Biochemist: The target is an mRNA interferase, with this sequence: MVIKKWTIYWVNLDPVVGSEQGGTRPVLLVSDDAVNVLNQVSILPITSLKDPNREIYPNEAFLPKAVSGLDKDSIVLAHQIRTLDKQRLQSVAGPIQEAETKAAIEAAMRVQLGL

The starting antibody Fv is: VH: EVQLVQSGAEVKKPGASVKVSCKASGYTLTEHSIYWVRQAPGQGLEWIGEIDPEDGDTNFNEKFKSRATLTVDTSTSTAYLELSSLRSEDTAVYYCARGANYGYWGQGTLVTVSS VL: DIQMTQSPSSLSASVGDRVTITCKASQNVKLNVAWFQQKPGKAPKGLIRSATILLSGVPSRFSGSGSGTDFTLTISSLQPEDFATYYCQQDYTTPYTFGQGTKVEIK

How does it sit?

Structural biologist: All structures and binding outcomes here are computed, not measured. Numbering runs sequentially along each chain; H: and L: mark the antibody's heavy and light chains, and unprefixed residues are the target's. The heavy chain meets strand residues W10 and S91 and loop residues K50, D71 and K72. The light chain holds helical K65 and A66.

Biochemist: What does H:E31D + H:A100L + L:Y96D do to this reference?

Structural biologist: H:E31 rests on W10 and hydrogen-bonds to S91, H:A100 lies against D71 with a backbone hydrogen bond, and L:Y96 hydrogen-bonds to K65. Predicted affinity falls sharply. No reliable pose emerges, so no single edit can be blamed.

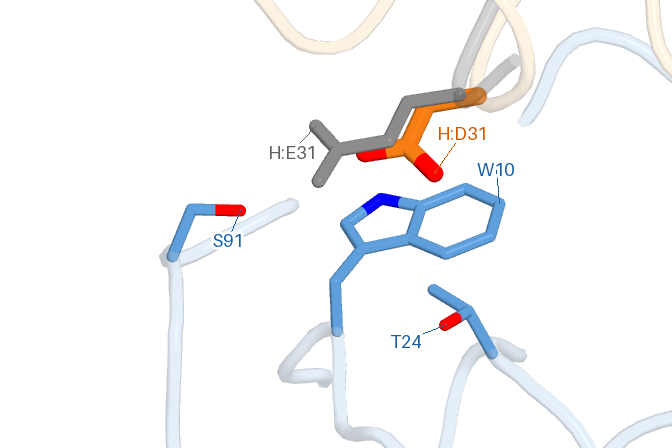
H:E31D overlaid on the reference pose near W10, T24 and S91, with old side chains gray, new ones orange and target residues blue. Each close-up shows one of several predicted models, with close polar atoms joined by dashes; the text goes by what most predictions agree on, which may be fewer bonds.

Biochemist: And L:D91Q alone?

Structural biologist: L:D91, in CDR-L3, sits against K65 and makes a backbone hydrogen bond to it. Computed binding goes far down. The mutant's placement is uncertain, but a short acid may suit that lysine better than a longer, neutral amide.

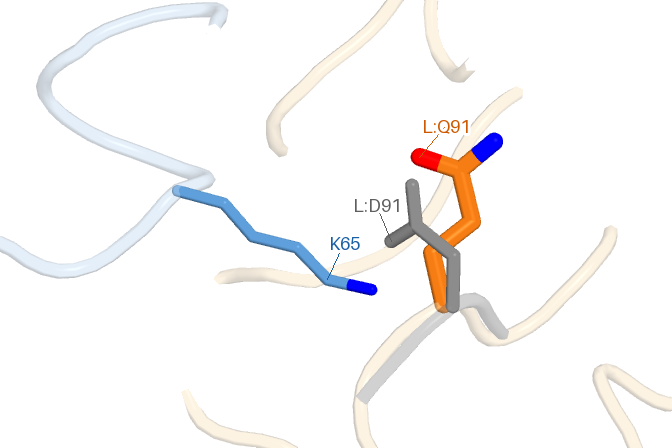
L:D91Q overlaid on the reference pose beside K65.

Biochemist: What about H:E31Y?

Structural biologist: That replaces the CDR-H1 glutamate touching W10 and S91. Predicted affinity rises, and this becomes the reference. Tyrosine covers both W10 and T24 and hydrogen-bonds to Q90 instead of S91. Its ring probably suits this strand surface while its hydroxyl reaches a polar partner.

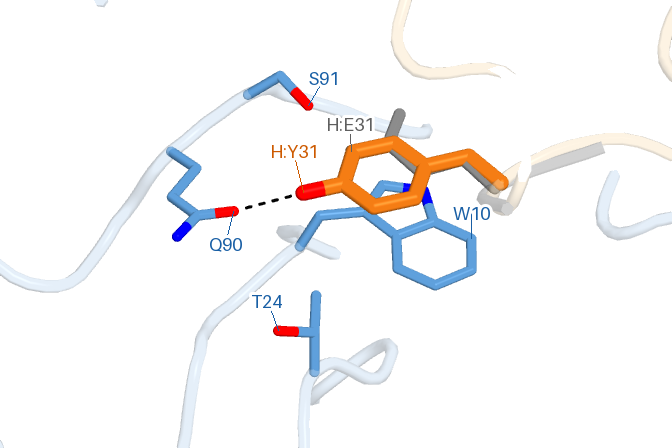
H:E31Y with W10, T24, Q90 and S91.

Biochemist: How does H:S33D + H:N101S + L:T52S fare?

Structural biologist: H:S33 makes a backbone hydrogen bond to D71, H:N101 grazes G69, and L:T52 has no lasting contact. Predicted binding is stronger, so all three carry forward into the reference. H:D33 keeps the backbone bond, presses against D71 and forms a salt bridge with K72, while neither new serine engages the target. The bridge may outweigh having two acids close together, though the edits aren't separated here.

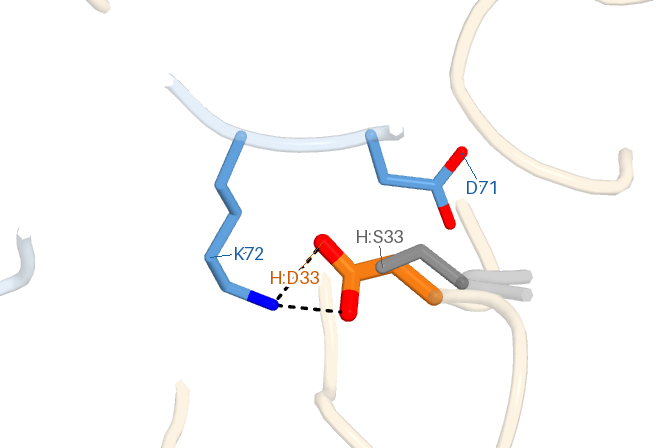
H:S33D beside D71 and K72.

Biochemist: What happens with L:T93S?

Structural biologist: This CDR-L3 threonine has no stable hold on the target. The edit is predicted to be harmless, with no clear gain, and the reference stays. Serine makes no steady contact either, so the lost methyl probably matters little.

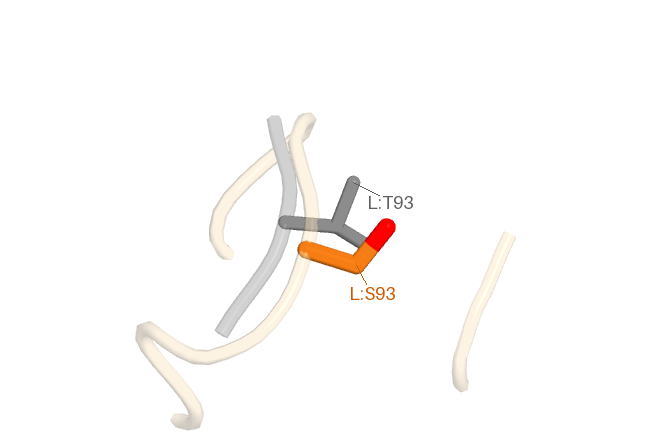
L:T93S, with no target residue near enough to draw.

Biochemist: And L:Y96R?

Structural biologist: The tyrosine hydrogen-bonds to K65. Predicted affinity decreases. Arginine puts a positive charge beside that lysine, and repulsion is the likely cost. L:D91 gains a salt bridge to K65, apparently too little compensation, and H:D33 loses its packing against D71.

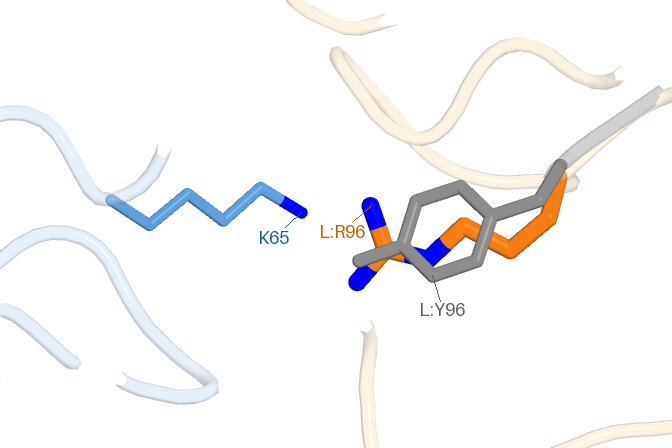
L:Y96R beside K65.

Biochemist: What about H:A100E + L:R49N + L:D91E?

Structural biologist: H:A100 and L:D91 make backbone hydrogen bonds to D71 and K65, and framework residue L:R49 bonds to the backbone of A66. Predicted binding is much weaker. There is no trustworthy pose to explain it, although another acid near D71 could contribute.

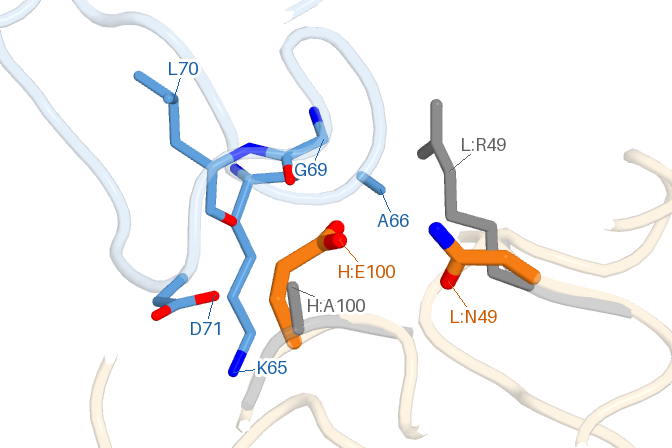
H:A100E and L:R49N overlaid on the reference pose near K65, A66, G69, L70 and D71.

Biochemist: How does L:N32Y come out?

Structural biologist: This CDR-L1 asparagine only brushes K65 and A66. The edit is predicted to be very harmful. Tyrosine settles against P64 and A66, but L:D91 stops packing against K65. The ring may disturb the fit around that lysine.

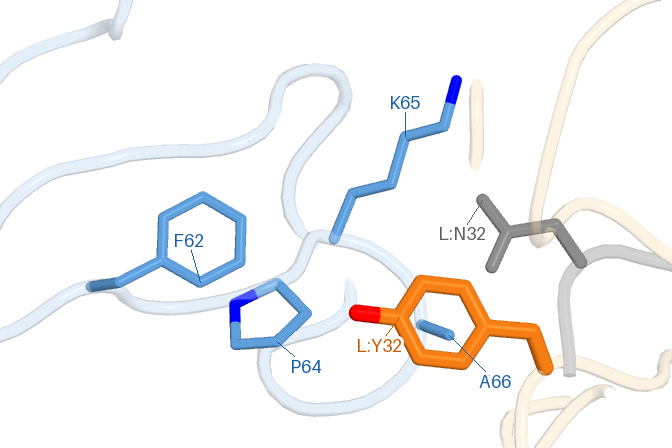
L:N32Y with F62, P64, K65 and A66.

Biochemist: And H:Y31L + H:D55T + L:D91E?

Structural biologist: H:Y31 touches W10, T24 and Q90, H:D55 forms a salt bridge with K50, and L:D91 lies against K65. Computed binding goes down steeply. Leucine still covers W10 and T24 but lacks the Q90 bond, threonine hardly reaches K50, and glutamate retains only the backbone bond to K65. Any of these losses could matter. H:H32 now touches W10 and L:R49 touches G69, seemingly without making up for them.

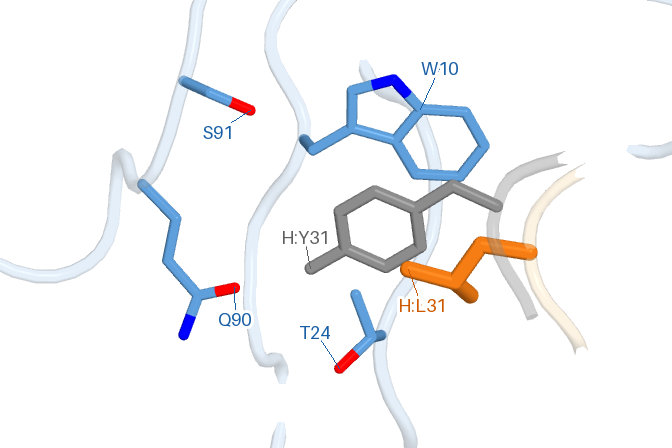
H:Y31L with W10, T24, Q90 and S91.

Biochemist: What does H:G99E do?

Structural biologist: This CDR-H3 glycine is just within reach of D71. Predicted affinity falls a long way. Glutamate presses its negative charge against D71, and L:D91 loses its packing on K65. Unlike H:D33, it gains no salt bridge to offset the likely repulsion; losing glycine's flexibility may also hurt.

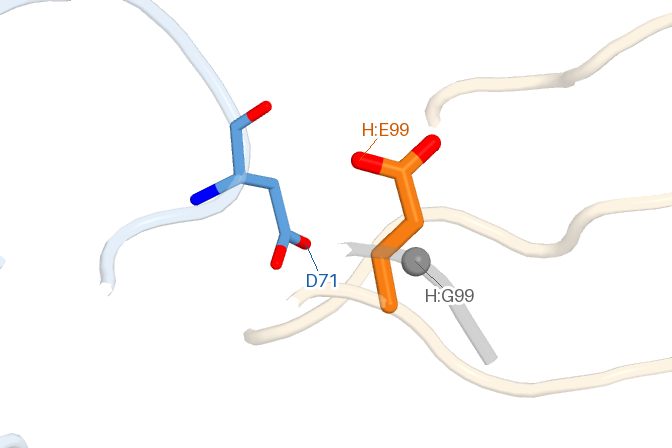
H:G99E beside D71.

Biochemist: What about H:D52N + H:D57G + L:D91E?

Structural biologist: In CDR-H2, H:D52 forms salt bridges with K50 and K72, and H:D57 with K50; L:D91 contacts K65. Predicted affinity decreases greatly, and the mutant cannot be placed with confidence. Removing two acids from a lysine patch is a plausible cause, but the light-chain edit may share the blame.

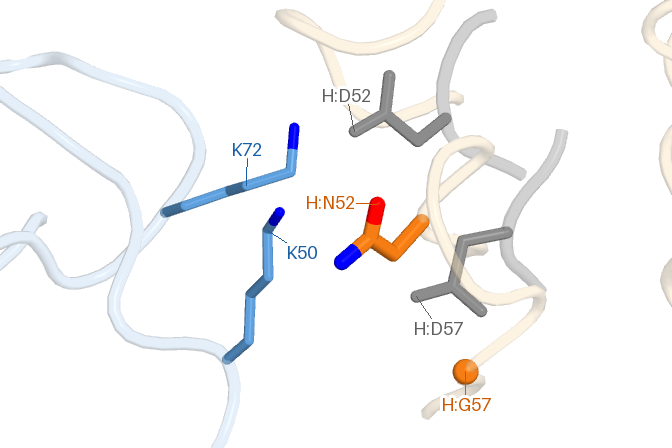
H:D52N and H:D57G with K50 and K72.

Biochemist: And H:D33S + L:S50R + L:D91M?

Structural biologist: H:D33 contacts D71 and K72, L:S50 nestles against A66 and bonds to its backbone, and L:D91 holds K65. Predicted binding is far weaker. The antibody shifts, with arginine touching G69 and bonding to the backbones of V67 and P95. Methionine finds no steady partner, serine lacks the K72 bridge, and H:Y31 loses Q90. CDR-H1 picks up contacts with K72, P26 and W10, which seem a poor exchange.

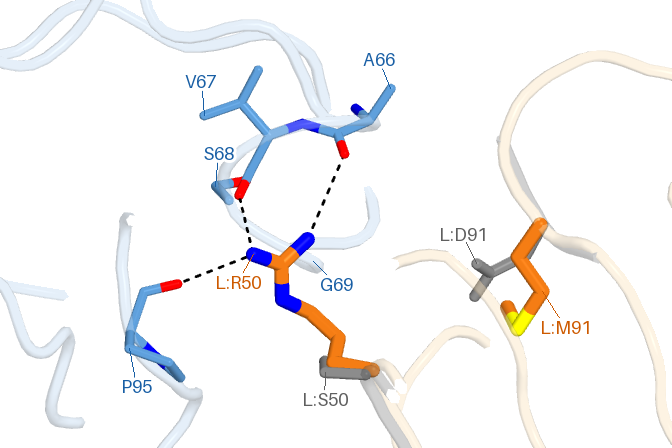
L:S50R and L:D91M near A66, V67, S68, G69 and P95, with the reference overlaid on the mutant's pose.

Biochemist: How about H:Y35I + H:A100S + L:D91L?

Structural biologist: H:Y35 skims D71, H:A100 makes a backbone bond to it, and L:D91 leans on K65. Computed binding goes down. Serine adds a hydrogen bond to D71, but isoleucine loses contact and leucine keeps only the backbone bond to K65. The losses may mask any benefit from serine.

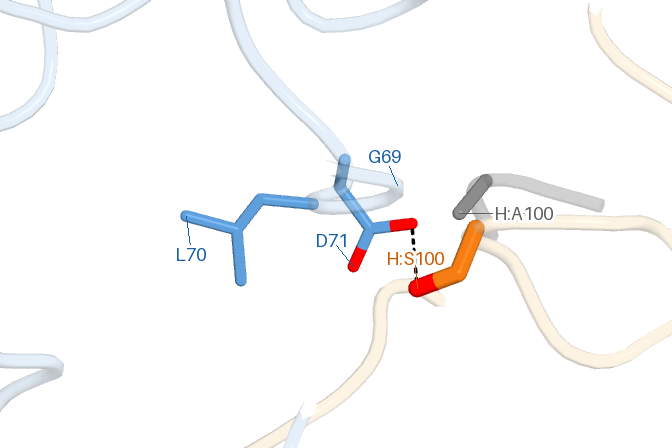
H:A100S with G69, L70 and D71.

Biochemist: What happens with H:Y31H + H:D33N + L:R49K?

Structural biologist: H:Y31 spans W10, T24 and Q90, H:D33 meets D71 and K72, and L:R49 bonds to the A66 backbone. The combination is predicted to be strongly harmful. Histidine keeps only W10, asparagine lacks the K72 bridge, and lysine bonds to the A93 backbone instead. L:S50 and L:D91 also lose their packing against A66 and K65. These similar-looking replacements probably loosen several sites at once.

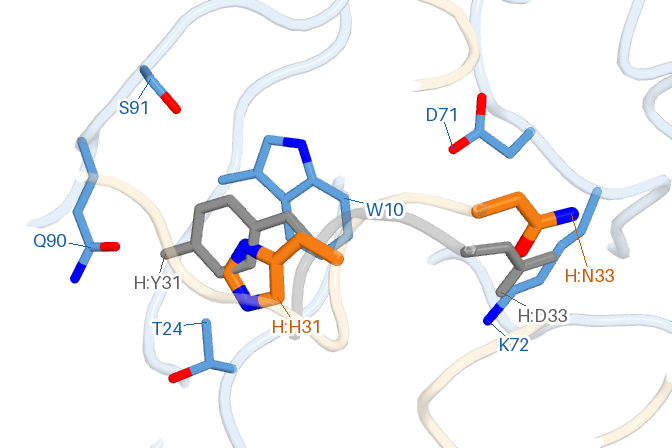
H:Y31H and H:D33N with W10, T24, D71, K72, Q90 and S91.

Biochemist: And H:D33G by itself?

Structural biologist: The aspartate lies against D71 and pairs with K72. Predicted affinity falls markedly. Glycine keeps only the backbone bond to D71, and L:D91 loses its packing on K65. This suggests the side chain matters, though its charge, bulk and effect on loop stiffness aren't distinguished.

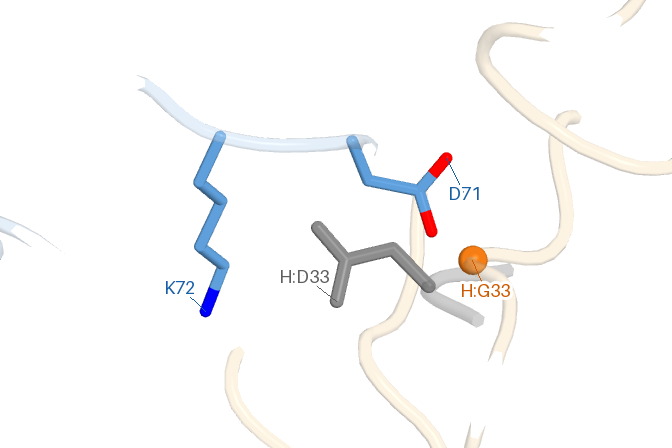
H:D33G beside D71 and K72.

Biochemist: Which design is best overall?

Structural biologist: The one carrying H:E31Y + H:S33D + H:N101S + L:T52S. Its predicted binding is far stronger than the start's, with moderate confidence in the modelled interface. Its sequence is: VH: EVQLVQSGAEVKKPGASVKVSCKASGYTLTYHDIYWVRQAPGQGLEWIGEIDPEDGDTNFNEKFKSRATLTVDTSTSTAYLELSSLRSEDTAVYYCARGASYGYWGQGTLVTVSS VL: DIQMTQSPSSLSASVGDRVTITCKASQNVKLNVAWFQQKPGKAPKGLIRSASILLSGVPSRFSGSGSGTDFTLTISSLQPEDFATYYCQQDYTTPYTFGQGTKVEIK

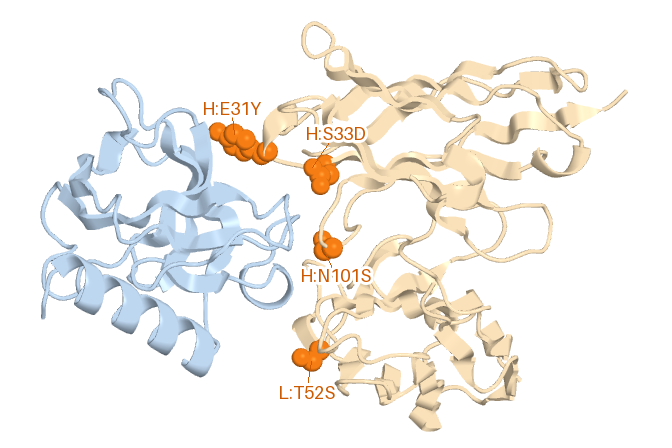
The final complex, with the target pale blue, the binder pale orange and side chains that differ from the start as orange spheres.

Biochemist: What does this target want from a binder?

Structural biologist: The predictions favor tyrosine at H:31, covering W10 and T24 while bonding to Q90. They favor aspartates at H:33, H:52, H:55 and H:57 facing K50 and K72, though the last three were changed only in combinations. D71 is held by hydrogen bonds from H:H32 and through backbone bonds with H:D33 and H:A100. On the light chain, they favor keeping L:D91 and L:Y96 at K65, and L:R49 and L:S50 at A66; every mutant replacing L:D91 has weaker predicted binding. They argue against positive charge beside K65, an unpaired acid beside D71, glycine at H:33 and a bulky ring at L:32.